# Shaping a nanobody against a molybdopterin synthase sulfur carrier subunit

The target is the molybdopterin synthase sulfur carrier subunit from an unclassified Candidatus Bathyarchaeota.

Target sequence: MSARALPVLVSKSLHVSVRFFTTLREVTGKKEETLEFPKGKTVTVDRVLKRLTQRYGREFVEYVYDGKTGEVKGFIQFLVNGRSTSSLKGLATRLADGDVLAIIPPVGGG

Starting nanobody, numbered sequentially along the chain: QVQLVESGGGLVQAEGSLRLSCLVSGDNDDLYDIGWYRQAPGKQREFVARIFVNGFELYADSVRGRFTISKDNSKKTLYLQMGSLQPEDTAVYYCRLFEDSLYWGQGTQVTVSS

Modelled complex:
């Protein structure tokens, strides 16, 4: 038997799927999008947010960031593959290729 | 590693103006937000202003209309132009780089006399 292993298929880019909920769907016009980042640099939740502020501008920044603290609003939840970043490293949580980031503002009655 | 060095602080009369600078040095991502915080004696550190990667500026209510944040990416320098200064603006002003790691400068003292 020829033991010719298939080459490992390595993407030159890291892909993260971002899922938007509630008002963020209206702000972005999307339920979900895939962002592409060059390999060789760490991609964190914070870096994804920076990309989104570039793409969606003022309305995104005003919805997500708190003018009293200069930080992301504390009531917005971030889930990486369903796991809250508050149990990980917060906005510094690293993302791997194929990860899903959900951005969940609060919902009434929820 | 990233280092932040603030400068431009000093003593200024009420209604005066002052310009702070923050030099960013070291190995940092070219996609960064950066901003200013301040801390008066006996008070918690408070937000002053943040400039986002796309150039959008966010200001605390207490400084809106009086302070202007800006950056020069080619010089890796953040600025805070402070006008109409009042005694309650007296504080140590800190530069902060918004990255995964906490990067703060050591601060520069601004004292506004009445």
């Amino acid at each position: 038997m020829s033991a010719r292993a298939l080459p490992v298929l390595v993407s030159k880019s890291l892909h993260v799927s971002v899922r938007f909920f509630t008002t963020l769907r209206e702000v972005t016009g999307k339920k979900e999008e895939t962002l592409e980042f060059p390999k060789g640099k760490t991609v964190t939740v914070d870096r994804v947010l920076k990309r989104l502020t570039q793409r969606y501008g003022r309305e995104f920044v005003e919805y997500v960031y708190d003018g009293k603290t200069g930080e992301v609003k504390g009531f917005i939840q971030f889930l990486v593959n369903g796991r809250s970043t508050s149990s990980l490293k917060g906005l510094a949580t690293r993302l791997a290729d194929g990860d899903v980031l959900a951005i969940i503002p609060p919902v009434g009655g929820g | 590693q990233v280092q932040l060095v603030e400068s431009g602080g000093g003593l200024v009369q009420a209604e005066g103006s002052l310009r702070l600078s923050c030099l960013v040095s070291g190995d940092n991502d070219d996609l960064y937000d950066i901003g200013w915080y301040r801390q008066a004696p006996g008070k918690q550190r408070e937000f002053v202003a943040r400039i986002f990667v796309n150039g959008f500026e966010l200001y605390a209510d207490s400084v809106r209309g009086r302070f202007t944040i800006s950056k020069d990416n080619s010089k890796k320098t953040l600025y805070l132009q402070m006008g109409s200064l009042q005694p309650e603006d007296t504080a140590v002003y800190y530069c902060r780089l918004f990255e995964d790691s906490l990067y703060w400068g050591q601060g520069t003292q601004v004292t506004v006399s009445s």

All structures here are modelled, and the effect of each substitution is inferred from a computed score for the interface rather than measured.

## The CDR1 and CDR3 flanks

Q: What does N28D + D100G do to the starting design, our first template?

A: The variant is level with it by the score, so the template stays. Binder position 28 has no steady contact either way. Gly100 gives up the aspartate's hydrogen bond and packing with target Thr44, but also removes a negative charge near target Asp46. These effects may cancel.

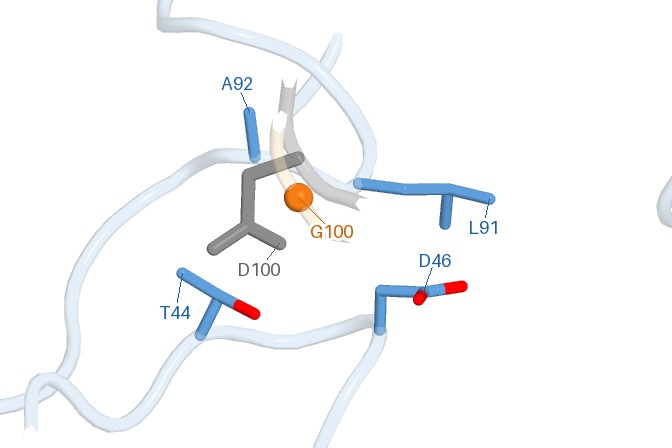
D100G near target Thr44 and Asp46, with the old side chain gray, the new residue orange and target residues blue. The close-ups each come from a single predicted structure, whose polar contacts are dashed; a bond that most other predictions lack is treated as absent in the text.

Q: How does R96N + F98R fare in CDR3?

A: It is a far poorer predicted binder, and the model cannot place it reliably. In the template, Arg96 forms a salt bridge with target Glu71, and the Phe98 backbone hydrogen-bonds to target Lys50. Neutral asparagine cannot keep the bridge, and Arg98 might repel the lysine. Either could be responsible.

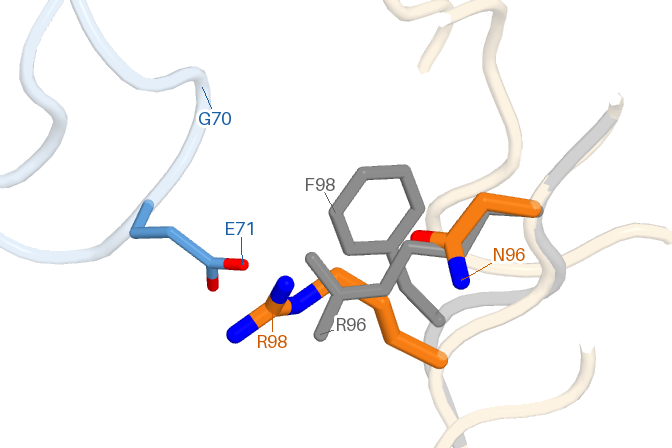
R96N + F98R laid onto the template's pose, with target Gly70 and Glu71.

## CDR2 and its neighbouring loops

Q: What follows from D33Q + F52Y?

A: The result is far inferior by the score, with an uncertain pose. The template's Asp33 rests against target Lys50, and its Phe52 against target Val61 and Tyr65. Glutamine removes a complementary charge, while tyrosine may push a hydroxyl into a nonpolar contact.

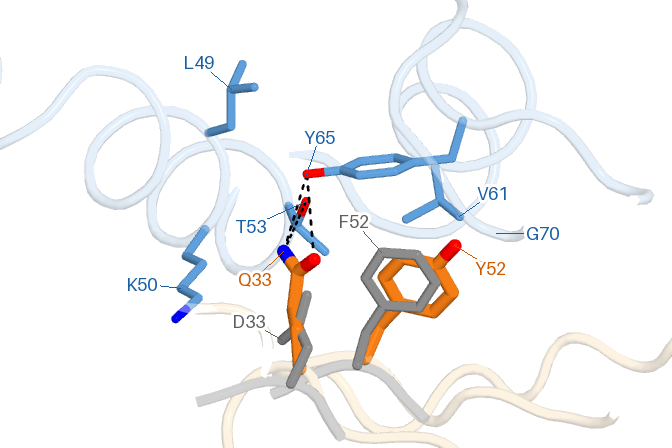
D33Q + F52Y with target Lys50, Val61 and Tyr65.

Q: Where does N54L + E99L leave us?

A: With a poorer predicted binder. Leu54 still touches target Gln54 but cannot make the asparagine's hydrogen bond to the target's Thr53 backbone. Binder position 99 loses its faint contact with target Asp46 and Lys50, and binder Val53 and Phe56 each lose a contact. The cost cannot be assigned to one substitution.

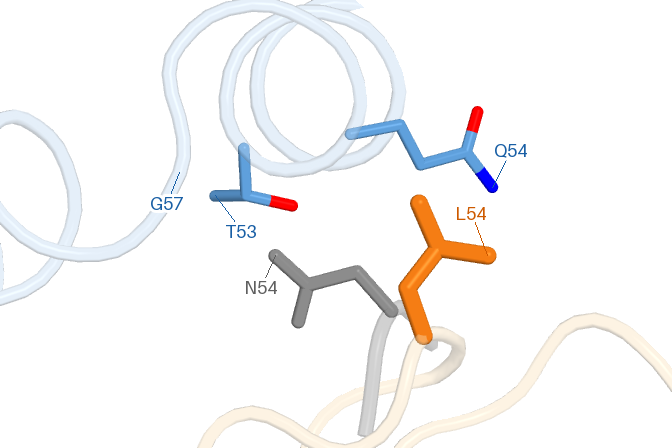
N54L beside target Thr53, Gln54 and Gly57.

Q: What if F52Y has a different partner, in F52Y + F98H?

A: By the score this is far inferior, and no dependable pose emerges. Both of the binder's phenylalanines become more polar, one beside target Val61 and Tyr65, the other near target Lys50. Suspicion of Tyr52 grows, though His98 may contribute.

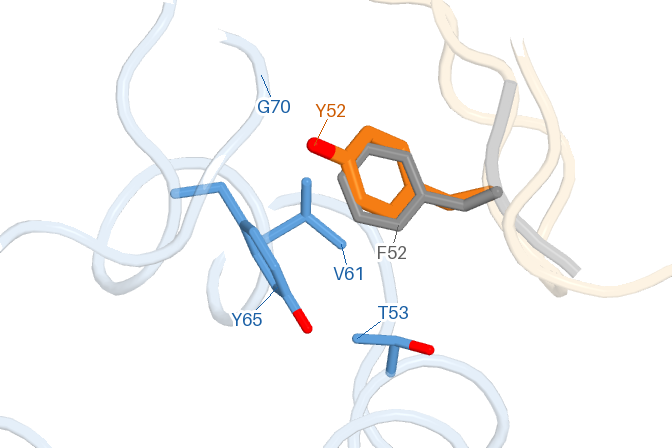
F52Y with target Thr53, Val61 and Tyr65.

Q: How does D29M + R50Q compare with the template?

A: It is a much poorer predicted binder, with no trustworthy placement. Methionine cannot form Asp29's salt bridge with target Arg47. Binder Arg50 lies against target Tyr65 and hydrogen-bonds to the target's Gly70 backbone, and the shorter glutamine may not reach both.

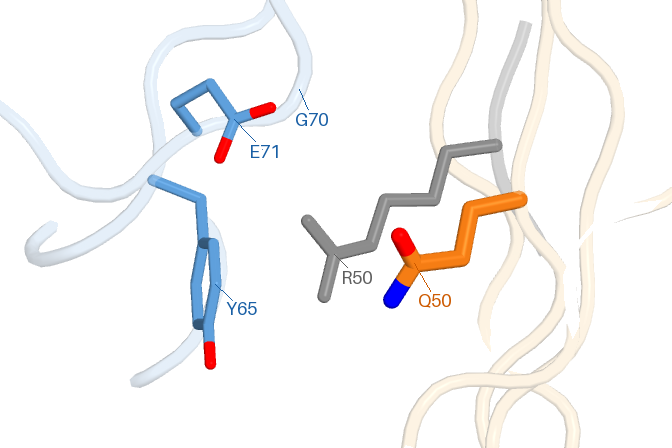
R50Q with target Tyr65, Gly70 and Glu71.

Q: What about D29Q + L31F, both in CDR1?

A: The score finds them equivalent to the template, which stays. The bridge to target Arg47 disappears, as does Leu31's glancing contact with target Arg47 and Gln54. That bridge therefore seems dispensable, pointing to R50Q as the likelier problem in the previous step.

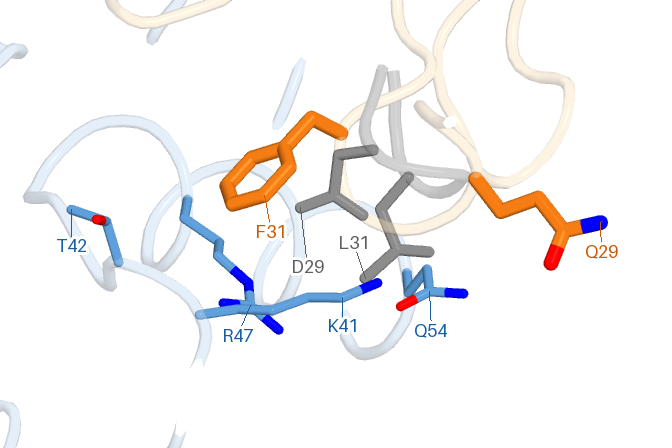
D29Q + L31F near target Arg47 and Gln54.

Q: What comes of R50F + D100Y?

A: A far poorer predicted binder, whose position is unresolved. Phe50 might stack on target Tyr65, but its ring cannot donate the arginine's hydrogen bond to target Gly70. Tyr100 also adds bulk where aspartate met target Thr44, so the cause remains ambiguous.

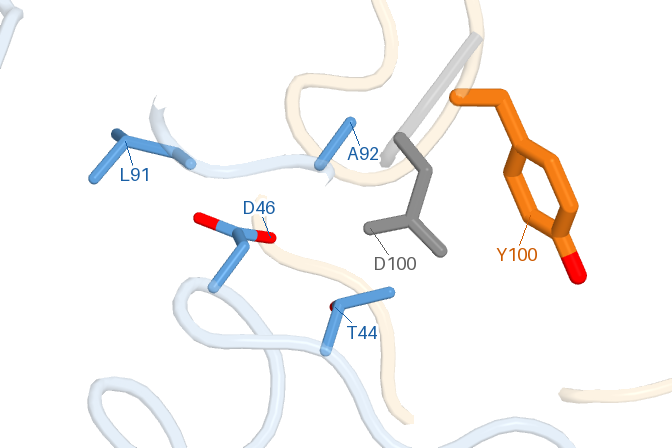
D100Y laid onto the template's pose, with target Thr44 and Asp46.

Q: And Y32D + F56I?

A: This variant is far superior by the score and becomes the template. Binder Tyr32 only grazed target Lys50, and Asp32 has no steady contact. Ile56 keeps the phenylalanine's contacts with target Arg58 and Val61, and trades target Glu62 for Gly57. A compact, branched side chain may sit better here, although Asp32 could help indirectly through charge or loop shape.

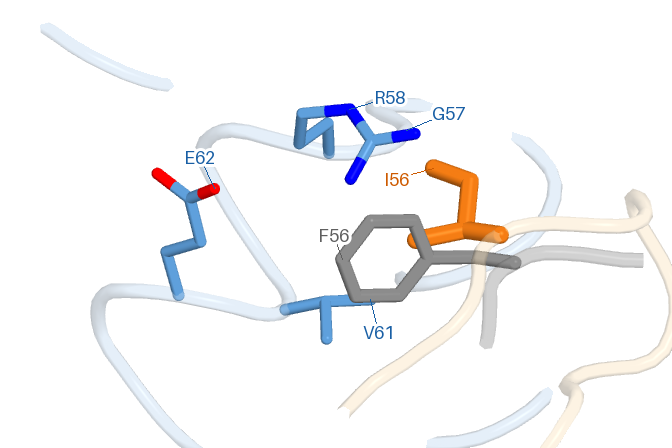
F56I with target Gly57, Arg58, Val61 and Glu62.

## Position 100 and the central contacts

Q: How does this template respond to R96E + D100G?

A: It becomes a far poorer predicted binder. The salt bridge with target Glu71 is lost, and Glu96 now carries the same charge as that former partner. A new bridge from binder Asp29 to target Lys41 does not compensate. Asp100 has no steady contact in this template, and glycine was tolerated there earlier, so R96E is the likely cause.

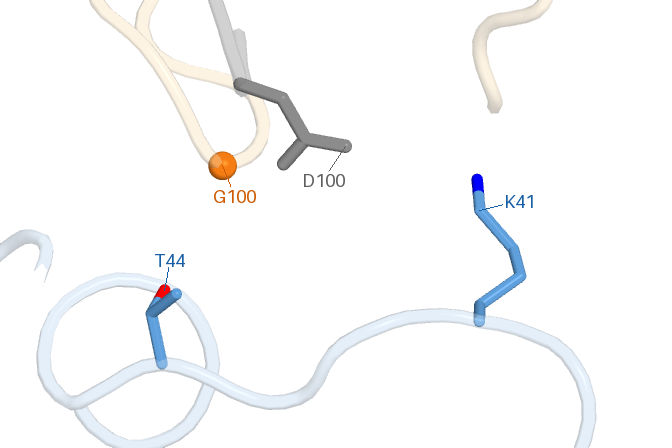
D100G near target Lys41 and Thr44.

Q: What happens with V53P + D100G?

A: It is a comparable predicted binder, and the template is unchanged. Pro53 keeps the valine's contact with target Gln54 and adds one with target Lys50, to no evident benefit. Gly100 has no steady contact and again appears harmless.

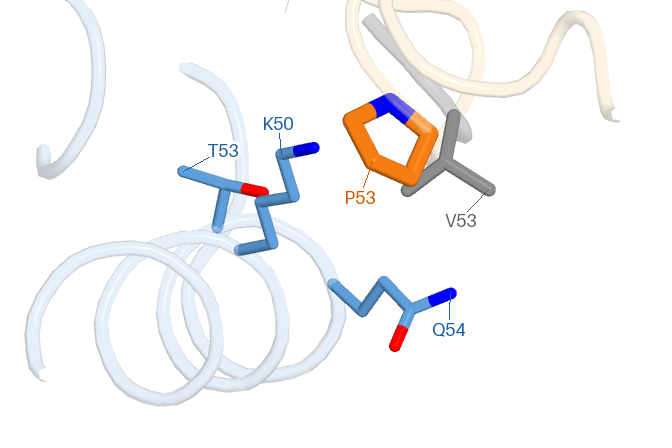
V53P with target Lys50, Thr53 and Gln54.

Q: Does F52P + D100T behave similarly?

A: No, it is far inferior by the score. Binder Phe52 spans target Thr53, Val61 and Tyr65, whereas proline merely brushes the first two. Binder Asn54, Ile56 and Leu58 also lose contacts, while Thr100 stays clear of the target. Removing the ring probably unsettles the whole CDR2 contact.

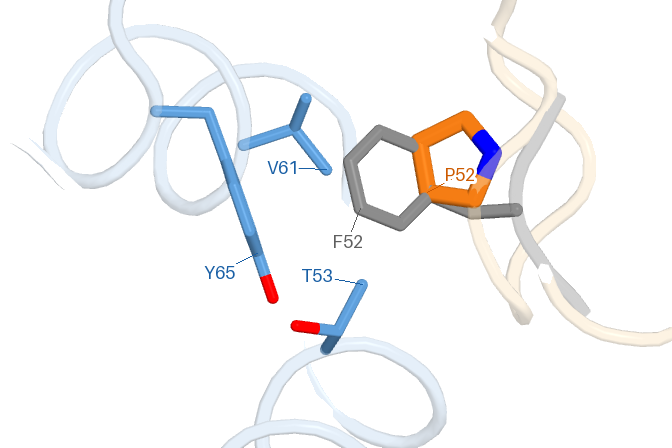
F52P with target Thr53, Val61 and Tyr65.

Q: What does F52Y + F98E give?

A: A much poorer predicted binder, without a credible pose. Glu98 might in principle attract target Lys50, yet the pair fares like the other Tyr52 variants. The patch around target Val61 and Tyr65 may have no place for a hydroxyl, though F52Y is never tested alone.

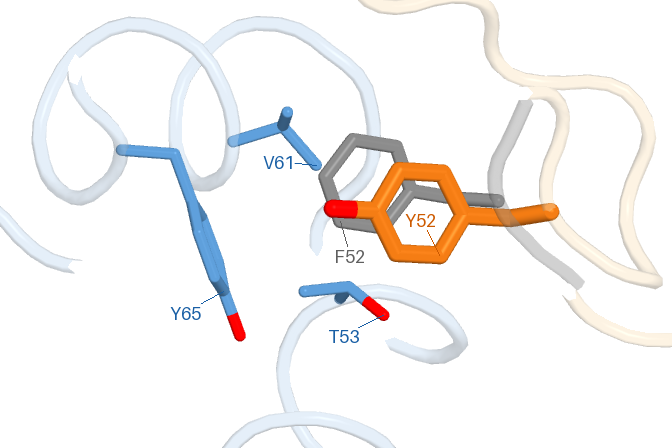
F52Y with target Thr53, Val61 and Tyr65.

## The CDR2 strand and the target's Arg58 region

Q: What is the effect of I56L + F98L?

A: The score puts it far below the template. Leu56 touches the same target residues as isoleucine: Gly57, Arg58 and Val61. Leu98, however, loses the backbone hydrogen bond to target Lys50, and binder Tyr37 loses its bond to the target's Thr69 backbone. The Phe98 ring may hold CDR3 in position, although I56L could share the blame.

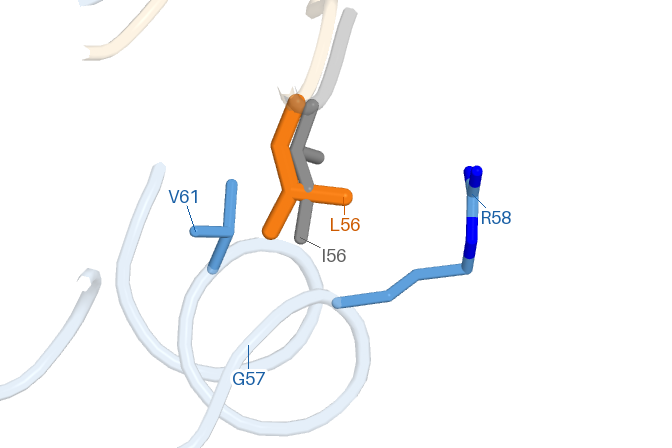
I56L with target Gly57, Arg58 and Val61.

Q: Where does E57Y + R96N stand?

A: It is far inferior by the score. Tyr57 gains a backbone hydrogen bond to target Arg58, which the glutamate hardly touched. But Asn96 loses the bridge to target Glu71, and binder Tyr37 and Asn54 lose their hydrogen bonds to the target's backbone. The result fits a need for Arg96.

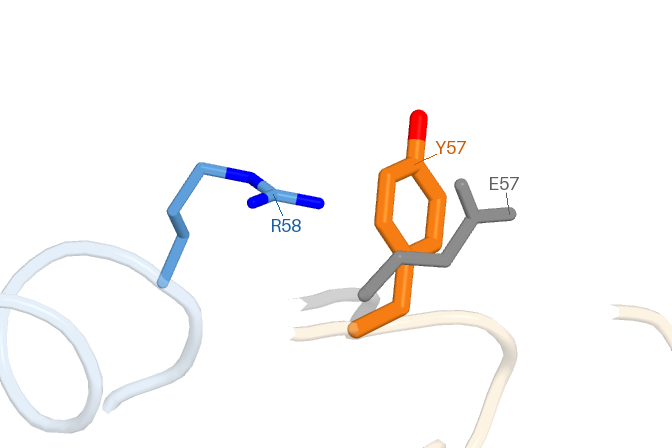
E57Y beside target Arg58.

Q: How about F52L + V53P?

A: This is a poorer predicted binder. Leu52 keeps target Val61 and Tyr65 but loses target Thr53, which Pro53 now touches. Binder Asn54 loses its hydrogen bond, and binder Phe47 and Leu58 leave target Gly67. Since Pro53 was tolerated earlier, leucine is probably an incomplete substitute for the ring.

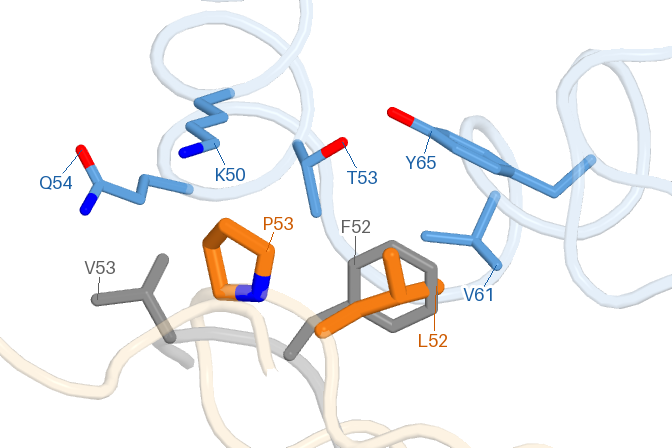
F52L + V53P with target Thr53, Gln54, Val61 and Tyr65.

Q: What does E57T + L58M do?

A: It yields a better predicted binder, which becomes the template. Thr57, like the glutamate, only skims target Arg58. Met58 keeps the leucine's contact with target Gly67 and also reaches target Tyr65, while binder Val53 gains target Lys50 and Thr53. Methionine's flexible reach is a plausible explanation, but Thr57 may also help by favoring the strand's shape.

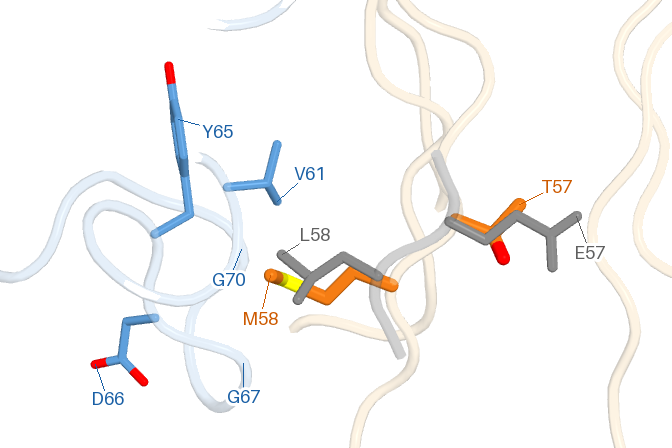
E57T + L58M with target Tyr65, Asp66 and Gly67.

Q: How does D29V + N54L turn out?

A: It is about equal by the score, so the template stays. Binder position 29 has no steady contact before or after. Leu54 exchanges the hydrogen bond and packing with target Thr53 for contact with target Gln54. That bond seems optional here, so the earlier loss with N54L may reflect E99L or the different template.

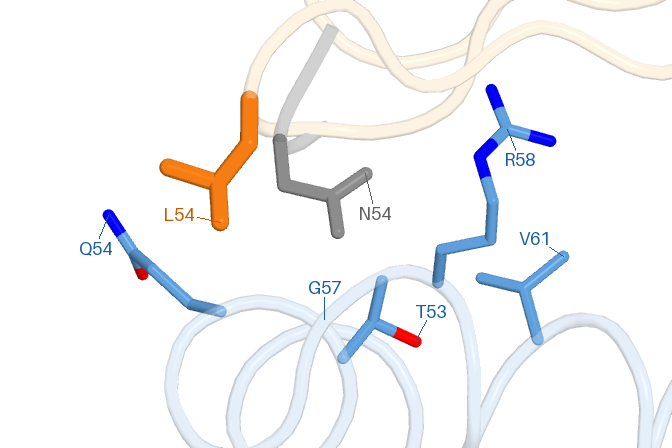
N54L with target Thr53, Gln54 and Gly57.

## What the target wants

The best design carries Y32D + F56I + E57T + L58M. It is a far better predicted binder than the start, with a confidently modelled interface.

Its sequence: QVQLVESGGGLVQAEGSLRLSCLVSGDNDDLDDIGWYRQAPGKQREFVARIFVNGITMYADSVRGRFTISKDNSKKTLYLQMGSLQPEDTAVYYCRLFEDSLYWGQGTQVTVSS

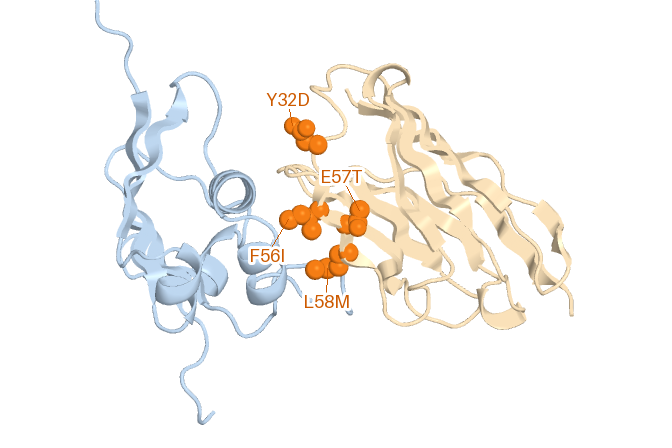
The final complex, with the target pale blue, the binder pale orange and the side chains that differ from the start as orange spheres.

The predictions favor nonpolar CDR2 side chains that fit the target closely: Phe52 against target Thr53, Val61 and Tyr65, Ile56 against target Gly57 and Arg58, and Met58 against target Tyr65 and Gly67. The latter two arrive alongside Asp32 and Thr57, respectively, so the credit is shared.

They also favor keeping the polar anchors. Binder Arg96 pairs with target Glu71, and binder Arg50 bonds to the target's Gly70 backbone. Target Lys50 meets both the charge of binder Asp33 and the backbone of binder Phe98. Framework Tyr37 and Phe47, which are never varied, hold the target loop from Gly67 to Gly70.

Avoid replacing the binder's phenylalanines at 52 and 98 or its arginines at 50 and 96: every variant that does so is a poorer predicted binder, though each carries a second substitution. Binder positions 28, 29 and 31 appear tolerant, as do Pro53 and Gly100, but none of these changes brings a predicted gain.